# Mutational analysis of a nanobody designed against a SnoaL-like protein

The starting design was a 114-residue nanobody (VHH) that set all three CDRs against loops, strands and a helical patch of its target, a SnoaL-like protein from Pseudonocardiaceae. All structures and binding outcomes here were computed, not measured.

Target sequence: MVDPTRERPSASEVSDRIALRELVDSYAHVLDNRLQKQFGTLFCAEGRLVVPHPAGGDRPKLVFDGGDGWARAFALLAPFTATVHFVGNHLVSISGDDATGETYCLAHELYDHDGAGRMSVRCVRYTDTYLRVADKWFFHTRELTTAWISDQALIPSRPVPFRSV

Starting nanobody: QVQLVESGGGLVQVGGSLRLSCVVSGSISSFLPIGWYRQAPGKRREMVADIIGDSIINYAGSVKGRFTISRDNAKKTSYLQMNNVKPEDTGVYYCRLDNPLAYWGQGTQVTVSS

The predicted pose of the binder on its target:
Amino acid sequence: MVDPTRERPSASEVSDRIALRELVDSYAHVLDNRLQKQFGTLFCAEGRLVVPHPAGGDRPKLVFDGGDGWARAFALLAPFTATVHFVGNHLVSISGDDATGETYCLAHELYDHDGAGRMSVRCVRYTDTYLRVADKWFFHTRELTTAWISDQALIPSRPVPFRSV
Amino acid sequence: QVQLVESGGGLVQVGGSLRLSCVVSGSISSFLPIGWYRQAPGKRREMVADIIGDSIINYAGSVKGRFTISRDNAKKTSYLQMNNVKPEDTGVYYCRLDNPLAYWGQGTQVTVSS
């Protein structure tokens, strides 16, 4: 995917790599801030999102695309009182108007269970294809694979000043 | 607290029909996955069907075309309509609600007889 022996990238390639990183960061930002109306704009017209079934097991992955598909995908966030999708290790291979890539995500998912706060940390691998359309990069296909999940009690604490008045 | 109560089990003849209900109590999201599982004597508990929201539905291959899962979010109830039942459908049927950790009902017995 990434070729470490490649020579110095062109200015155009540098611009593309920055744009692609911002796209994967924007996906996390949109989810964590519940910006549902912006979600579909990250995908090209034929774009799709492929997500592990929330109940796990051998169930087929869910596929979401166009129209009301983005709202249905966003509904998967409904159980969580808050999320943080911390992304990194973004590797991308660019060929013309197409790109492929991989991103790691530690998805922190807060929820209530029997009156107690809990947090799951889902280690996710994104396998992505991207398309450049009119000089903008979009997800073509984003496929999630869950590598593992840890789950733990959320320690009660004083109110946190992360939320402004 | 969240609680799940199954009902509608009982004796049913081969080829007959039965409708199971699972009532969910407590303050919970209607978008949580809710599913039906069954356990026959001497076997592992297996997934039968599940539903996310009101439209994302999966069935086990052994029941596809015979069973229908649905939910009524206003009543916080999931239904499993069992048609054309077979002897291998005998078992205890459980509903499960995923809120990253699962909630289980106590189960309802279904017995298919000739």
């Amino acid at each position: 995917m990434v070729d470490p022996t490649r020579e110095r990238p062109s200015a155009s390639e540098v611009s593309d790599r920055i744009a692609l990183r911002e796209l994967v960061d924007s996906y996390a930002h949109v989810l964590d801030n519940r910006l549902q109306k912006q979600f579909g704009t990250l995908f090209c017209a034929e774009g799709r999102l492929v997500v592990p079934h929330p109940a796990g097991g051998d169930r087929p992955k869910l596929v979401f695309d166009g129209g009301d598909g983005w709202a249905r995908a966003f509904a998967l966030l409904a159980p969580f009182t808050a999320t943080v999708h911390f992304v990194g290790n973004h590797l991308v291979s660019i060929s013309g108007d197409d790109a492929t890539g991989e991103t790691y995500c530690l998805a922190h998912e807060l929820y209530d269970h029997d009156g107690a706060g809990r947090m799951s940390v889902r280690c996710v691998r994104y396998t992505d294809t991207y398309l450049r359309v009119a000089d903008k990069w979009f997800f073509h296909t984003r496929e999630l694979t869950t590598a593992w999940i840890s789950d733990q009690a959320l320690i009660p604490s004083r109110p946190v000043p992360f939320r402004s008045v | 607290q969240v609680q799940l109560v199954e009902s509608g089990g009982g004796l049913v003849q081969v080829g007959g029909s039965l409708r199971l209900s699972c009532v969910v109590s407590g303050s919970i999201s209607s978008f949580l996955p809710i599913g039906w599982y069954r356990q026959a004597p001497g076997k592992r508990r297996e997934m039968v069907a599940d539903i996310i929201g009101d439209s994302i539905i999966n069935y086990a291959g052994s029941v596809k075309g015979r069973f229908t899962i649905s939910r009524d979010n206003a009543k916080k109830t999931s239904y499993l309509q069992m048609n054309n039942v077979k002897p291998e459908d005998t078992g205890v049927y459980y509903c499960r609600l995923d809120n990253p950790l699962a909630y289980w009902g106590q189960g309802t017995q279904v017995t298919v007889s000739s």

Numbering is sequential along each chain and follows no antibody scheme. In CDR1, F31 lay against target A75 and A78, L32 against P79, and P33 against P54. In CDR2, D50 formed a salt bridge with target R59, which also hydrogen-bonded to nanobody framework residue Y37. CDR3 reached target F80 and the stretch from Y111 to D114. Each mutant was compared with the template, the best design up to that point.

## 1. D50W/P100L

D50W/P100L ranked lower than the starting design. D50 in CDR2 had bonded to target H53 and R59, while P100 in CDR3 had rested against target F80 and Y111. The mutant could not be placed reliably, so its contacts are unknown. Losing the salt bridge is a plausible cost, but either mutation could be responsible.

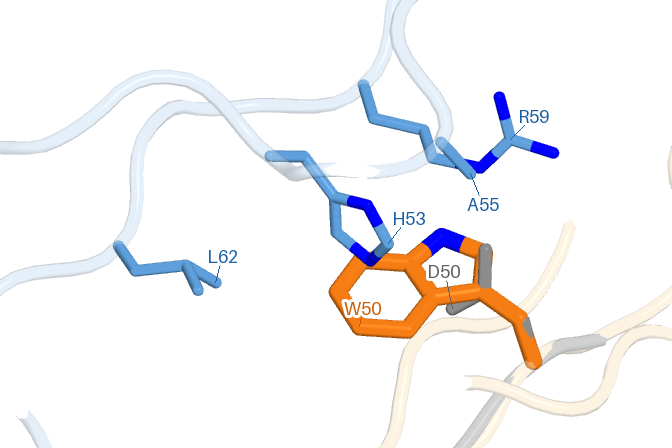
D50W overlaid on the template's pose, with the old side chain gray, the new one orange, and target H53, A55, R59 and L62 blue. Dashes in these pictures mark polar contacts in a single prediction; the discussion ignores those that don't recur across predictions.

## 2. S55T

S55T left predicted binding essentially unchanged. Serine at this CDR2 position only grazed R72 on the target helix, and threonine, another small, neutral hydroxyl residue, did the same.

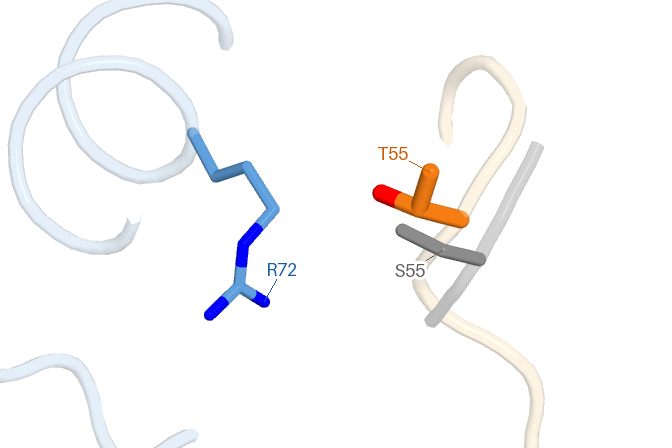
S55T beside target R72.

## 3. S55D

With S55D, predicted binding was much stronger. Aspartate turned the marginal contact with target R72 into a salt bridge. Elsewhere, nanobody D50 settled against target R59, and nanobody N99 against target Y111. Since threonine had made no difference, the negative charge probably drove the gain. This mutant became the template.

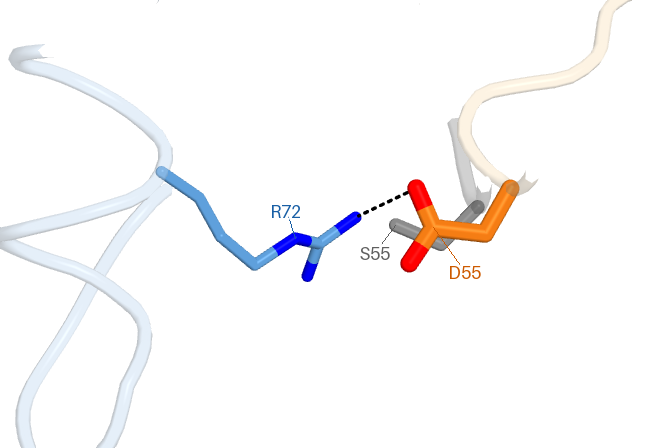
S55D beside target R72.

## 4. L32R

The CDR1 mutant L32R ranked about level with the template and was not retained. Arginine leaned on target P79 as leucine had, suggesting that its long aliphatic stem could supply a similar nonpolar contact.

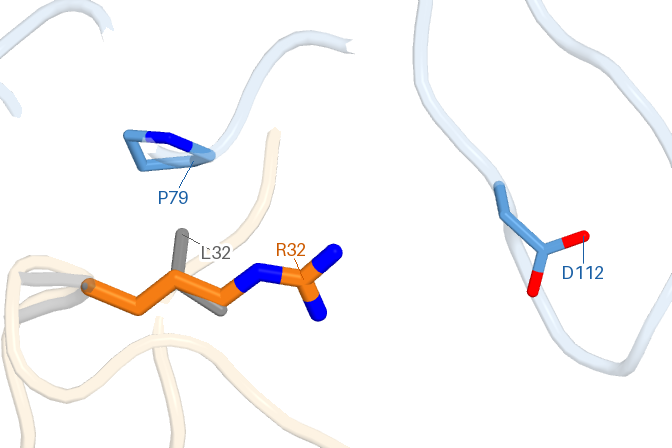
L32R with target P79 and D112.

## 5. Y103N

Y103N sharply reduced predicted binding. The CDR3 tyrosine had lain against target H113 and D114, hydrogen-bonding to H113 and the D114 backbone. Asparagine kept the H113 interactions but bonded to the D112 backbone instead. Contacts from other nanobody residues to target H53, L76 and Y111 also disappeared. Hydrogen bonding alone thus seemed insufficient, and the ring's size and reach may help seat the whole nanobody.

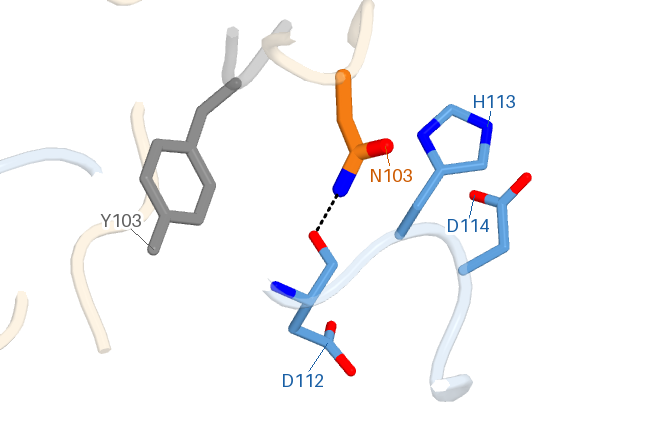
Y103N with target D112, H113 and D114, the template overlaid on the mutant's pose.

## 6. I52F/P100G

Predicted binding was weaker for I52F/P100G. In CDR2, I52 had contacted target H53, P54 and L76, whereas phenylalanine, in an altered binding pose, spread over V51 to P54, K61 and L62. Glycine in CDR3 gave up proline's contacts with target F80 and Y111 and merely brushed P54. The bulkier ring, a more flexible CDR3, or both may have displaced the nanobody.

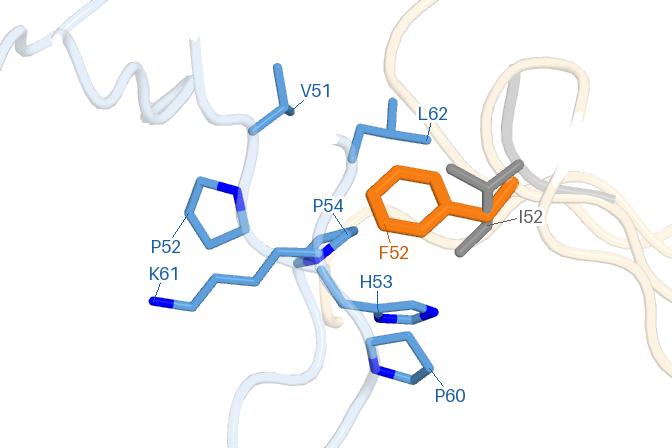
I52F with target V51 to P54 and P60 to L62, the template overlaid on the mutant's pose.

## 7. D55N/L101N

D55N/L101N ranked below the template. Neutral N55 lost the salt bridge to target R72. In CDR3, L101 had lain against target H113, R118 and D151; asparagine stayed against H113 and hydrogen-bonded to Y111, D151 and, through its backbone, H113. The lost charge pair may have outweighed these new bonds, although the two mutations were not separated.

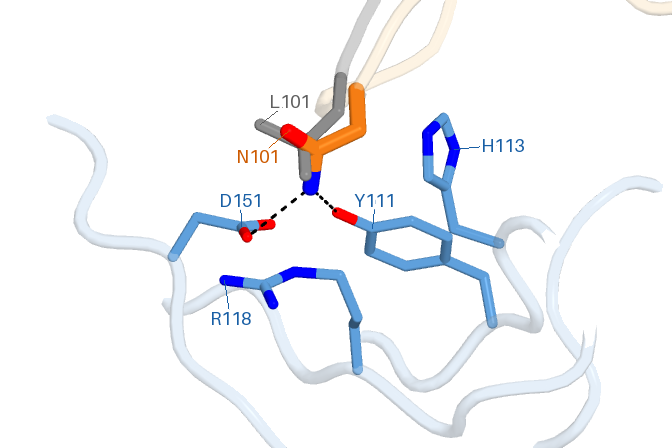
L101N among target Y111, H113, R118 and D151.

## 8. F31V

F31V had no appreciable effect on predicted binding and was not carried forward. The smaller CDR1 side chain still met target A75 but no longer A78, and some CDR2 contacts with target H53, L62 and L76 lapsed. The aromatic ring appeared dispensable.

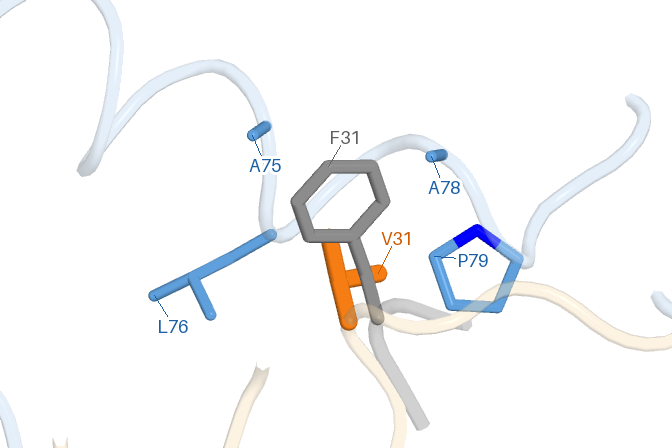
F31V with target A75, L76, A78 and P79.

## 9. P33L/G53L

P33L/G53L improved predicted binding. In CDR2, G53 had made no persistent contact, whereas leucine reached target F64, R72 and L76. In CDR1, L33 retained proline's contacts with target P54 and A55, though not H53. Nearby, nanobody S29 gained a hydrogen bond to the target P79 backbone and nanobody S30 met A78 and P79, while F31 left the target helix. Nanobody D50 lost its hydrogen bond to target H53.

Covering a largely nonpolar patch with L53 is a plausible source of the gain, but neither mutation was tested alone. Both joined S55D in the template.

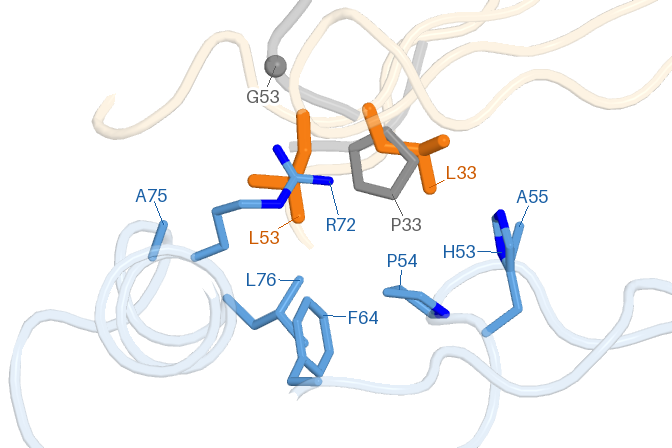
P33L/G53L with target H53, P54, A55, F64, R72, A75 and L76.

## 10. S30G

S30G weakened predicted binding. Serine had sat against target A78 and P79, and glycine made no lasting contact. Within CDR1, the contact with target P54 also passed from L33 to L32. Removing the side chain probably cost surface contact and loosened the loop.

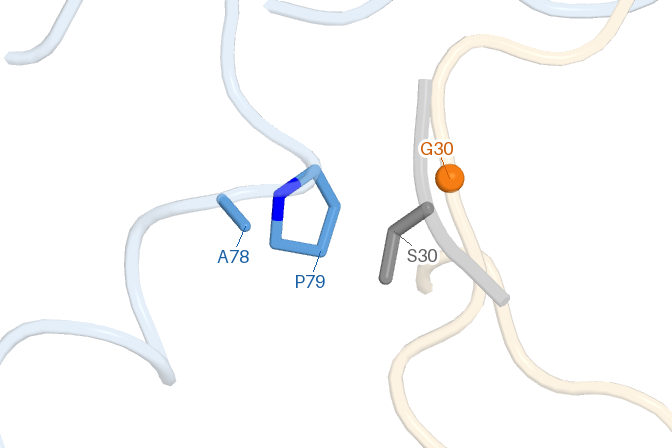
S30G beside target A78 and P79.

## 11. D98R/P100F

The CDR3 double mutant D98R/P100F ranked lower. D98 had scarcely reached target A55, while arginine met target Y111 and hydrogen-bonded to the D112 backbone. Phenylalanine, however, contacted target D151 instead of F80 and Y111. Neighboring CDR3 residues gained bonds to target P54 and H113, yet these additions apparently did not offset the loss of proline's fit or a cost of the arginine itself.

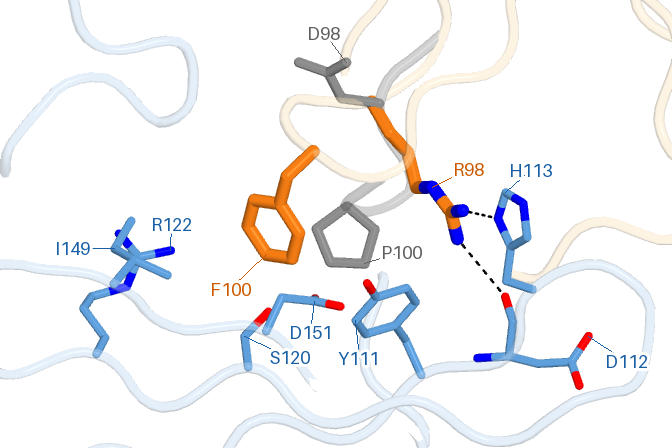
D98R/P100F with target residues including Y111, D112, H113 and D151, the template overlaid on the mutant's pose.

## 12. D98T/P100L

Predicted binding was reduced by D98T/P100L. Threonine found no stable partner, and leucine kept target Y111 but exchanged F80 for S120. Nanobody N99 gained target P79, while nanobody L53 lost target F64. Every mutant lacking P100 had ranked lower, suggesting that its rigid ring suits the aromatic F80 and Y111 surface, although each carried a second mutation.

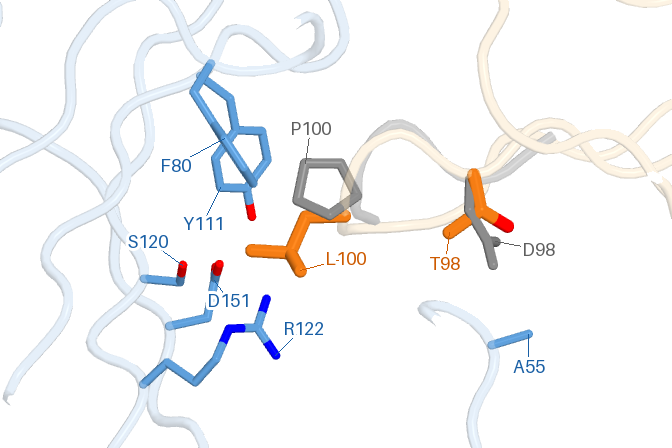
D98T/P100L with target residues including A55, F80, Y111 and S120.

## 13. L101R

L101R ranked higher and was added to the template. Leucine had contacted target Y111, H113 and R118. Arginine preserved the Y111 and H113 contacts but brought its positive charge close to R118, which would ordinarily be unfavorable. Arginine can pair well with aromatic rings, and acidic target D151 lay nearby, but the contacts do not clearly explain the gain.

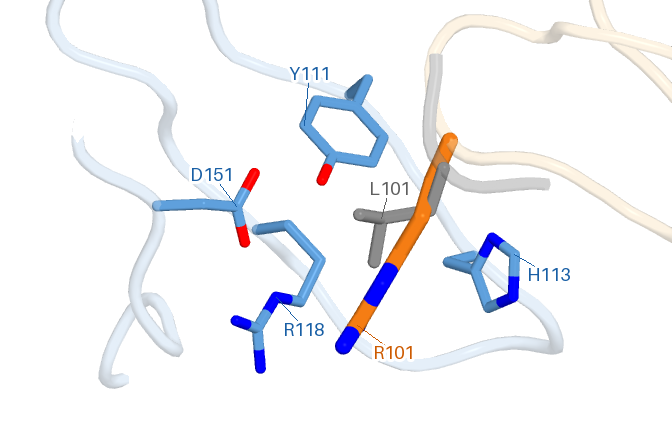
L101R among target Y111, H113, R118 and D151.

## 14. L32V

L32V gave weaker predicted binding. In this template, leucine rested on target L76 and P79, whereas valine only skimmed A75, L76 and A78. Nanobody S29 also drew back from target P79, and CDR2 both gained and lost contacts. Together with the tolerance of arginine in an earlier template, this suggested that position 32 needs length.

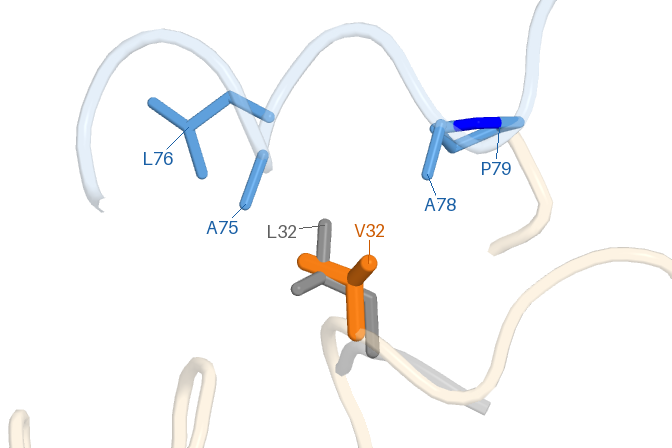
L32V with target A75, L76, A78 and P79.

## 15. N58S

The CDR2 mutation N58S reduced predicted binding. Asparagine had lain alongside target R59, while the shorter serine made only a glancing contact with target H53. Nanobody M47 now met R59, and nanobody I56 and R101 gained target F64 and R118, respectively, but these contacts apparently did not compensate.

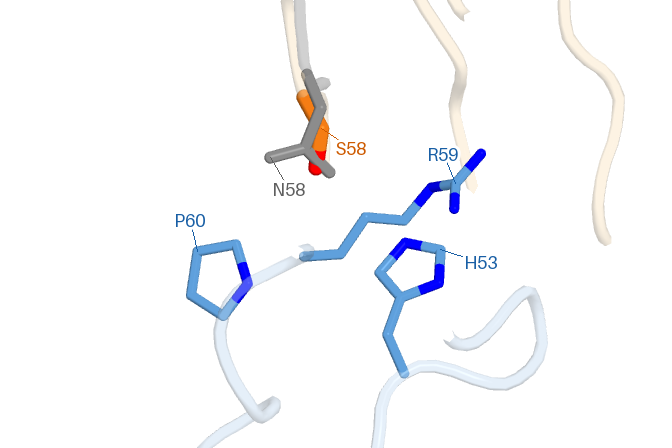
N58S with target H53, R59 and P60.

## 16. D55K

D55K ranked lower than the template. Lysine still touched target R72, but replaced the salt bridge with neighboring positive charges. This agreed with the other position 55 mutants in pointing to a preference for negative charge.

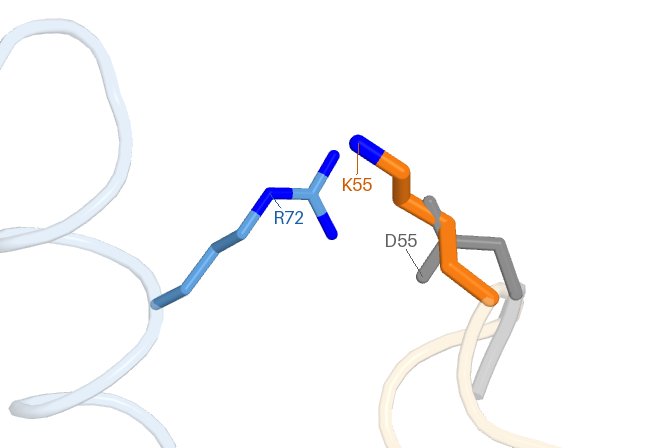
D55K beside target R72.

## Final design and target preferences

The best design was P33L/G53L/S55D/L101R. It ranked far above the starting nanobody, and its interface was predicted with confidence.

Final nanobody: QVQLVESGGGLVQVGGSLRLSCVVSGSISSFLLIGWYRQAPGKRREMVADIILDDIINYAGSVKGRFTISRDNAKKTSYLQMNNVKPEDTGVYYCRLDNPRAYWGQGTQVTVSS

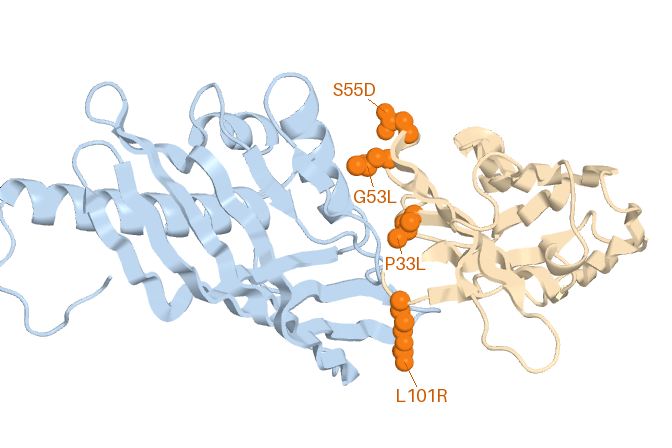
The final complex, with the target pale blue, the nanobody pale orange and the mutated side chains as orange spheres.

The predictions most clearly favored aspartate at nanobody position 55, opposite target R72, and tyrosine at 103, against target H113 and D114. They also favored leucines at 33 and 53 as a pair, covering the target's P54 loop and the patch around F64, and arginine at 101 beside target Y111 and H113. Supporting contacts came from a long side chain at 32 and serine at 30 near target P79, and from asparagine at 58 against target R59. Keeping nanobody D50 opposite R59 and P100 against the target's aromatic surface also appeared favorable, though only double mutants tested them.

The predictions argued against a neutral or positive residue at 55 and against shortening the side chains at 30, 32, 58 or 103, whereas position 31 tolerated a smaller residue. New hydrogen bonds did not improve predicted binding in mutants that also gave up the R72 salt bridge or the established CDR3 contacts.